Client: The target is a bacterial STAS/SEC14 domain-containing protein: MITTDHRANLVTVAVFGEFTLPDYKEFEELVNYKVKFEGSVNLLIDLREMAGFTLDVAWEEIKFSRQHAHDFGRIAVLTEDQWMTWSAWVSQLFVDAEVLVFHDEAEARAWLEAEEEAAR

The starting binder is: SRVMREMQRIFDRAVEKARESPENIDFFLMEFYRDIILAIMENNVTKAEKEFAKSLAVRVFEEFLEIEKEAEEANQ

In silico complex, binder last:
Amino acid sequence: MITTDHRANLVTVAVFGEFTLPDYKEFEELVNYKVKFEGSVNLLIDLREMAGFTLDVAWEEIKFSRQHAHDFGRIAVLTEDQWMTWSAWVSQLFVDAEVLVFHDEAEARAWLEAEEEAAR
Amino acid sequence: SRVMREMQRIFDRAVEKARESPENIDFFLMEFYRDIILAIMENNVTKAEKEFAKSLAVRVFEEFLEIEKEAEEANQ
């Protein structure tokens, strides 16, 4: 299950329990809309409550990242466990964006907002 | 190159582990990506070496999806 939010050029996703393929497709649709409308977006990816993911979801994340290699400015990955930084590793390898891992949501959001202001 | 041979060894080991224990394939995938990223960061890789790493990252998925399919078929 996921929750999503968006404002200006920021897309937020939070994952609870298993990250399923329908959940990932919902996130993809939101990002695709924001990229089309805004040109470039920042992401906040909250994995603190994620219990796991399947190989087909992981493969879908790779394909999506390659499709959008140049569409992101900053990506903040919010997690409690360094071993669960899969999205950060995929992004660092396939996406031209600044990627940082955070344990604190307020710090992640401040960093994402600072880039938005500096880009002006 | 020395770092490309290391990356190849990381890939080969990951595939071997996945064939031996398909039930842990998600862990081996994460371990592979961690090890590849560390190799990139520790060695000041060239653009060609980074492209090689990216190709291995895609190939590992192709291998792991096939291993998972084979394991499911053996279970039927």

Consultant: All structures and binding effects here come from computation, not measurement.

Client: The first mutant changes binder tyrosine 33 to phenylalanine, arginine 34 to isoleucine and isoleucine 37 to leucine. In helix 2, the originals touch target Trp83, Trp86, Trp89, Val90 and Leu93. Is binding unaffected?

Consultant: No, predicted binding drops. No reliable bound structure emerges, so the cause is unclear. The starting design remains the baseline.

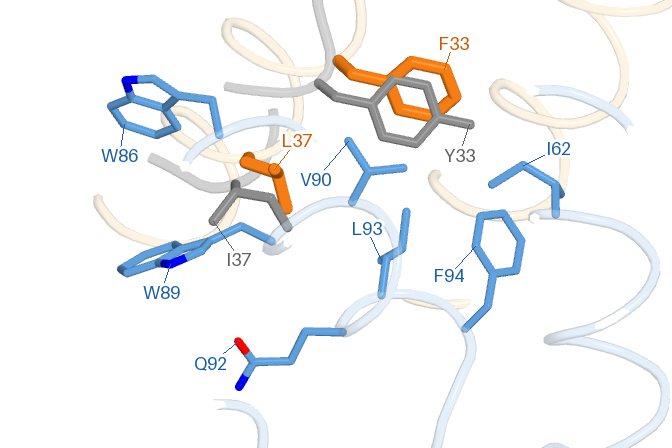
Tyrosine 33 to phenylalanine and isoleucine 37 to leucine near target Trp86, Trp89 and Leu93, with old side chains gray, new ones orange and target residues blue. Each close-up shows one of several predicted models, with close polar atoms joined by dashes; the discussion ignores those that don't recur across predictions.

Client: Binder Lys54, in helix 3, lies against target Leu93 and Phe94. Does lysine 54 to glutamate improve or spoil binding?

Consultant: It is predicted to spoil it. The charge reversal may be unwelcome, but the binder's placement is too uncertain to show why.

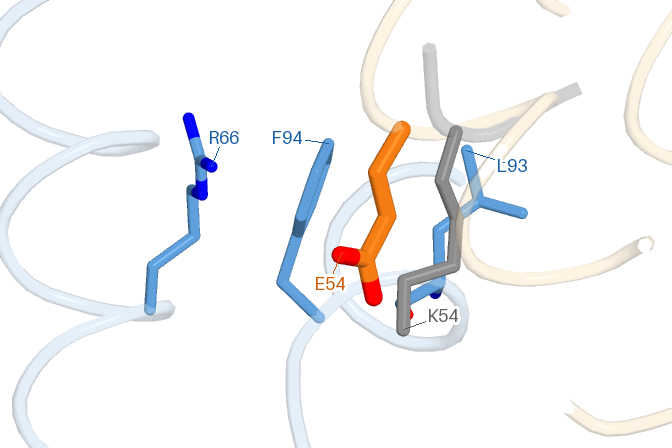
Lysine 54 to glutamate near target Arg66, Leu93 and Phe94.

Client: Binder Glu68, in helix 3, touches target Leu55. After glutamate 68 to arginine, does the binder attach better?

Consultant: Yes, far better in the prediction, and this becomes the baseline. Arg68 forms a salt bridge with target Asp56, probably replacing repulsion with attraction. Elsewhere, binder Asp26 gains a hydrogen bond to the target backbone, while some tryptophan contacts disappear.

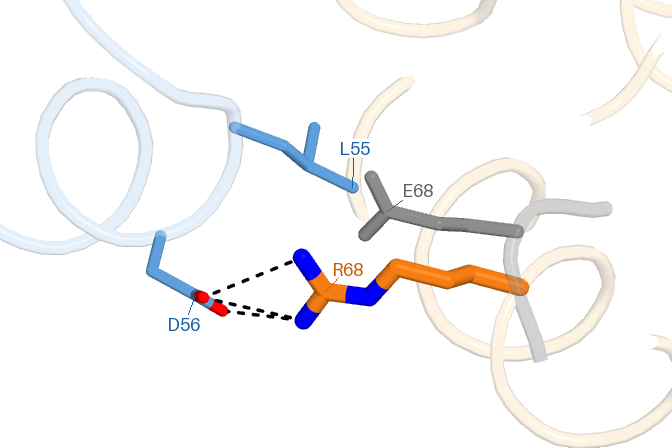
Glutamate 68 to arginine near target Leu55 and Asp56.

Client: Binder Phe61, in helix 3, nestles among target Leu55, Ala58, Trp59 and Ile62. How does phenylalanine 61 to histidine stack up against the baseline?

Consultant: Far behind on computed binding. Histidine keeps those neighbors, but its smaller, polar ring probably suits this greasy patch poorly.

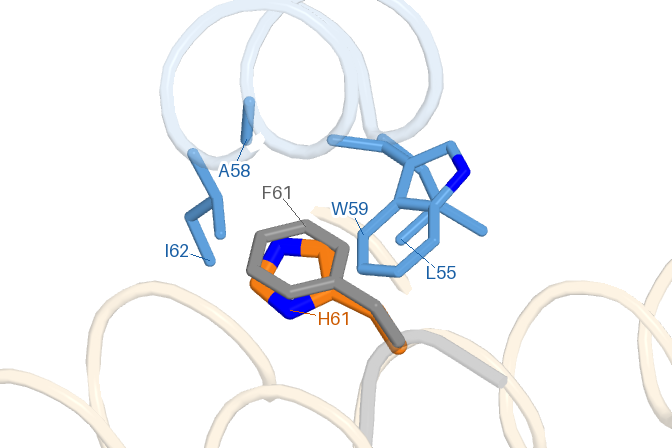
Phenylalanine 61 to histidine among target Leu55, Ala58, Trp59 and Ile62.

Client: In helix 2, binder Ile25 touches target Leu55, while binder Met30 and Arg34 cover target Trp83 and Trp86. Would isoleucine 25 to valine, methionine 30 to phenylalanine and arginine 34 to leucine leave binding unaffected?

Consultant: No, predicted binding falls sharply. Without a dependable model of the complex, no single change can be blamed.

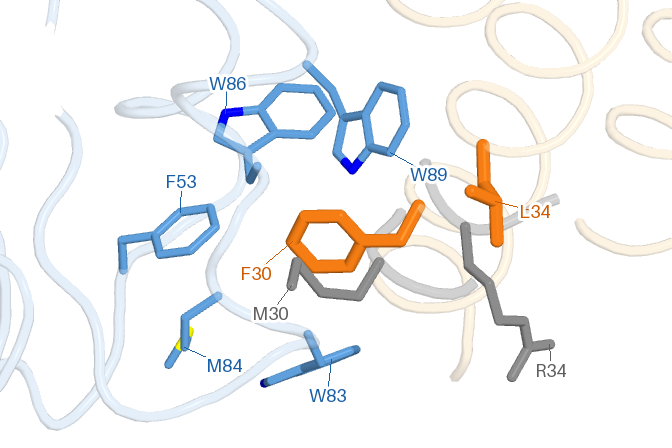
Methionine 30 to phenylalanine and arginine 34 to leucine near target Phe53, Trp83 and Trp86.

Client: Do leucine 29 to phenylalanine, valine 58 to isoleucine and leucine 65 to valine help or hurt? Across helices 2 and 3, the originals meet target Leu55, Trp59 and Phe94.

Consultant: Together they hurt modelled binding badly. Binder Phe29 adds target Ala58 and Ile62, but binder Ile58 loses target Phe94, and binder Val65 only grazes target Leu55. Lost packing may outweigh the gains.

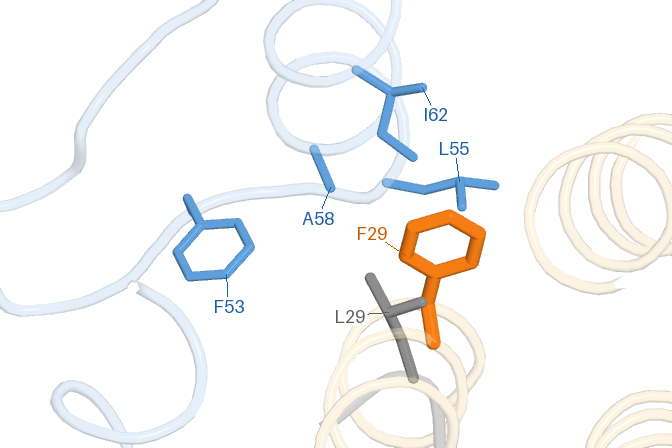
Leucine 29 to phenylalanine near target Leu55, Ala58 and Ile62.

Client: Does the binder attach better with lysine 54 to methionine, where lysine touches target Leu93 and Phe94?

Consultant: No, it is predicted to attach far less well. Methionine keeps both contacts, so these don't explain it, though packing shifts elsewhere. Since glutamate also loses, the positive charge may matter.

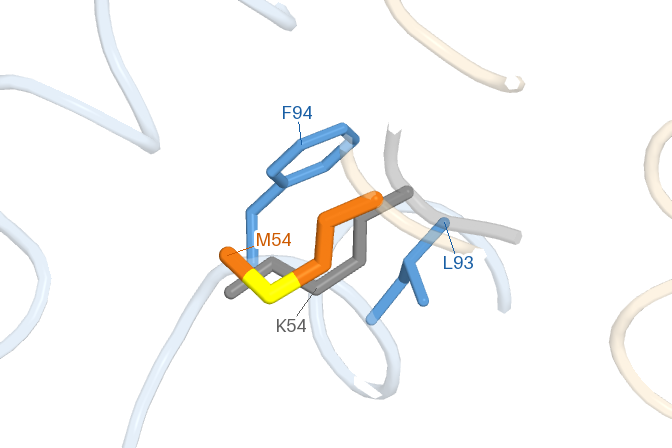
Lysine 54 to methionine beside target Leu93 and Phe94.

Client: How does phenylalanine 61 to methionine compare, replacing the ring that meets target Leu55, Ala58, Trp59 and Ile62?

Consultant: Far behind the baseline in predicted binding. Methionine misses target Ile62, and binder Asp26 loses its hydrogen bond. A flexible chain probably fills this space less well than a ring.

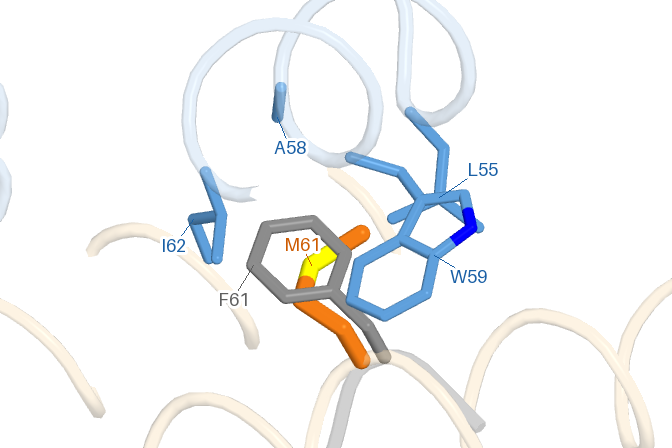
Phenylalanine 61 to methionine near target Leu55, Ala58, Trp59 and Ile62.

Client: Take methionine 30 to phenylalanine, arginine 34 to tyrosine and valine 58 to aspartate. The first two positions cover target Trp83 and Trp86, the third target Trp59 and Phe94. Is binding unchanged?

Consultant: No, computed binding drops steeply. The binder shifts, its new rings meeting target Trp89 and its Asp58 forming a salt bridge with target Arg66. That bridge may not repay the lost nonpolar packing, though no change is isolated.

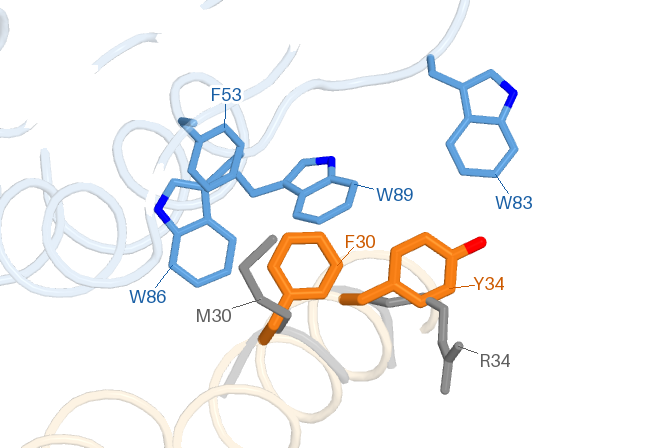
Methionine 30 to phenylalanine and arginine 34 to tyrosine near target Trp86 and Trp89, with the old binder overlaid on the new pose.

Client: Do aspartate 26 to glutamate, lysine 50 to arginine and phenylalanine 61 to leucine improve or spoil binding? On the target, the aspartate touches Thr54 and bonds to Leu55's backbone, the lysine meets Leu93, and the phenylalanine fills the Leu55 patch.

Consultant: They spoil predicted binding severely. Binder Arg50 gains a hydrogen bond to target Gln92's backbone, but binder Glu26 lacks the old bond and binder Leu61 misses target Leu55. Losing the ring plausibly contributes again.

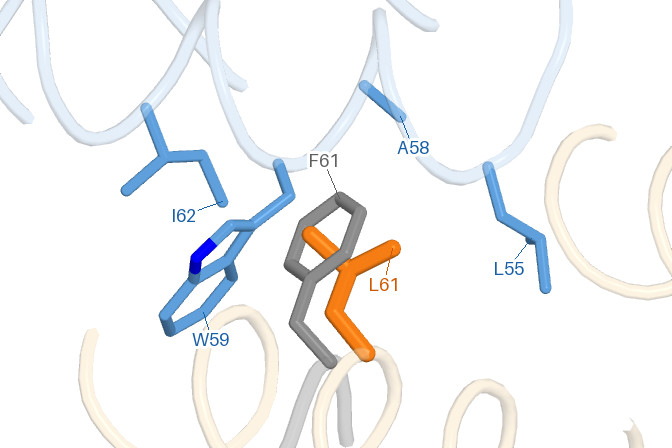
Phenylalanine 61 to leucine near target Leu55, Ala58, Trp59 and Ile62.

Client: Does the binder attach better after aspartate 26 to leucine, alanine 57 to isoleucine and valine 58 to isoleucine? The aspartate holds target Thr54 and Leu55; both helix 3 residues touch target Phe94, the valine also Trp59.

Consultant: Yes, far better by prediction, and all three join the baseline. Binder Leu26 trades the hydrogen bond for contact with target Phe53, binder Ile57 adds target Val90, and binder Ile58 adds target Arg66. Fuller nonpolar packing probably helps, but the credit belongs to the set.

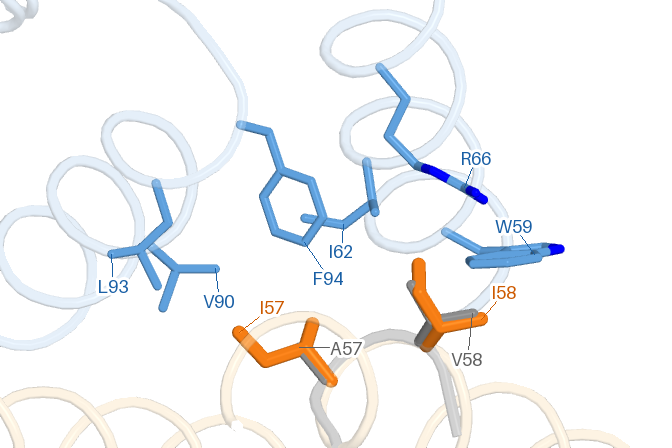
Alanine 57 to isoleucine and valine 58 to isoleucine near target Trp59, Arg66, Val90 and Phe94.

Client: Binder Lys50, in helix 3, rests on target Leu93. How does lysine 50 to valine compare?

Consultant: Roughly level in predicted binding, so the baseline stands. Valine hardly reaches that leucine, suggesting the contact matters little.

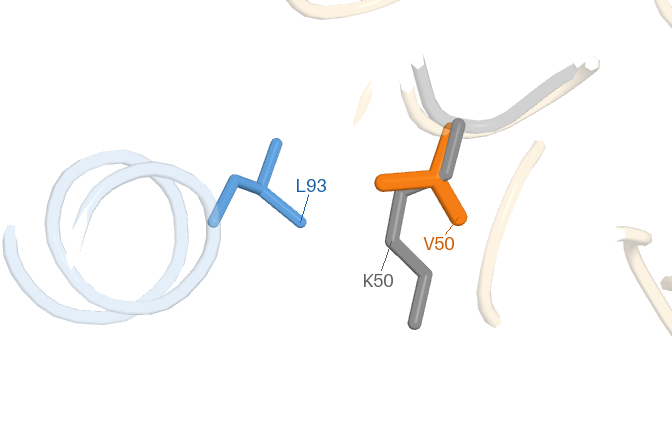
Lysine 50 to valine beside target Leu93.

Client: Binder Phe27, in helix 2, touches target Trp83. Would phenylalanine 27 to tyrosine leave binding unaffected?

Consultant: Yes, essentially, as computed, and it isn't kept. The ring retains its contact, and the hydroxyl apparently adds little.

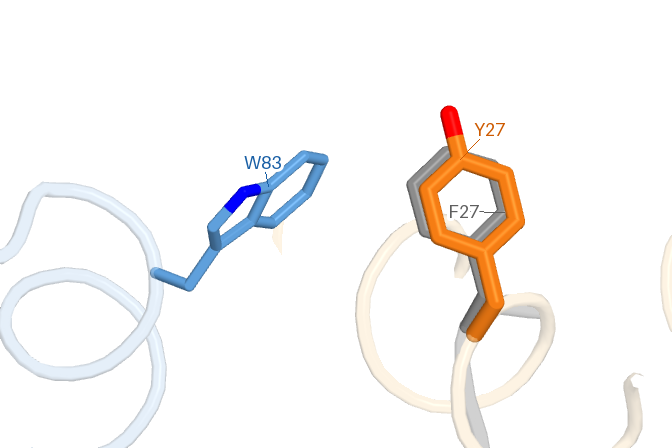
Phenylalanine 27 to tyrosine beside target Trp83.

Client: Do leucine 38 to threonine, isoleucine 57 to threonine and leucine 65 to phenylalanine help or hurt? The originals touch, respectively, target Trp86, Val90 with Phe94, and Leu55 with Trp59.

Consultant: Seemingly neither, in the prediction, so the baseline stays. The threonines let go of target Trp86 and Val90, while binder Phe65 adds target Asp56. Losses and gains may cancel.

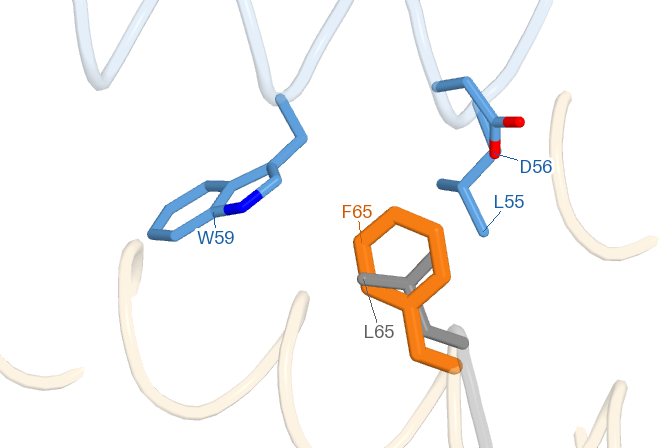
Leucine 65 to phenylalanine near target Leu55, Asp56 and Trp59.

Client: Binder Glu31, in helix 2, leans on target Trp83. Does glutamate 31 to leucine improve attachment?

Consultant: No, modelled attachment is about as before, and glutamate stays. Leucine touches the same tryptophan, so charge seems unimportant here.

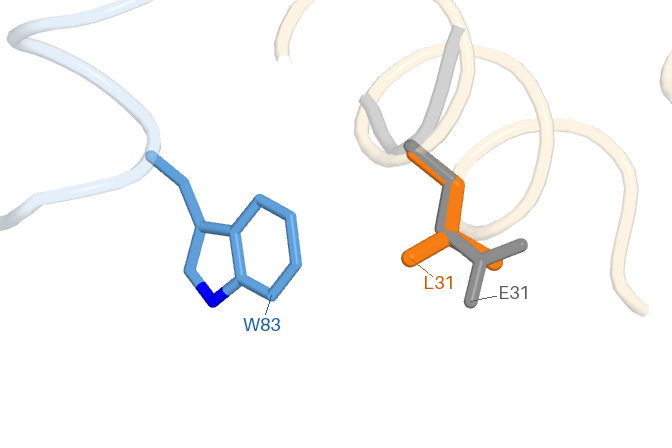
Glutamate 31 to leucine beside target Trp83.

Client: Binder Arg34 lies along target Trp83 and Trp86. How does arginine 34 to tyrosine alone stack up?

Consultant: About level in expected binding, and it isn't adopted. Tyrosine keeps only target Trp86, while new contacts from binder Leu26 and Met30 may compensate. This hints that its companion changes cause the earlier loss, though the baseline differs.

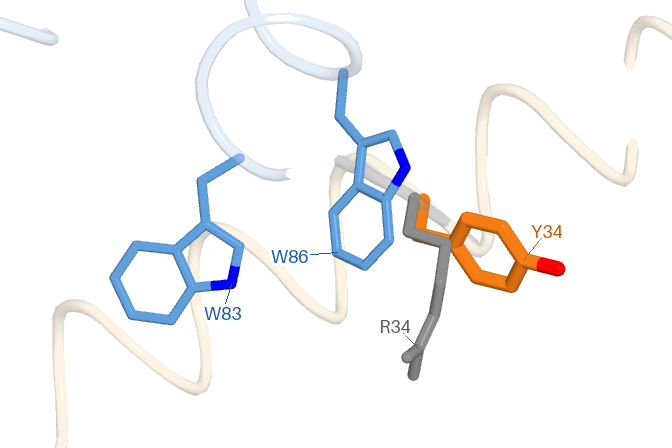
Arginine 34 to tyrosine near target Trp83 and Trp86.

Client: Which design is best overall?

Consultant: The binder carrying Leu26, Ile57, Ile58 and Arg68, predicted to bind far better than the start: SRVMREMQRIFDRAVEKARESPENILFFLMEFYRDIILAIMENNVTKAEKEFAKSLIIRVFEEFLEIRKEAEEANQ

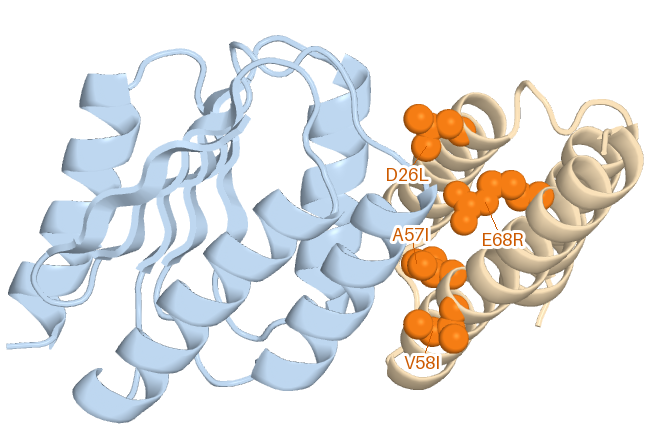
The final complex, target pale blue and binder pale orange, with changed side chains as orange spheres.

Client: What does this target want from a binder?

Consultant: The predictions favor broad nonpolar packing from helices 2 and 3, plus arginine at binder position 68 opposite target Asp56. They favor phenylalanine at 61, facing target Leu55, Ala58, Trp59 and Ile62, and lysine at 54, over target Leu93 and Phe94. As a group, binder Leu26, Ile57 and Ile58 suit target Phe53, Val90, Phe94 and Trp59.

Binder positions 27, 31, 34 and 50 tolerate the single changes tried. The predictions disfavor smaller or more polar residues at 61, removing the positive charge at 54 and, less certainly, aspartate at 58 or valine at 65.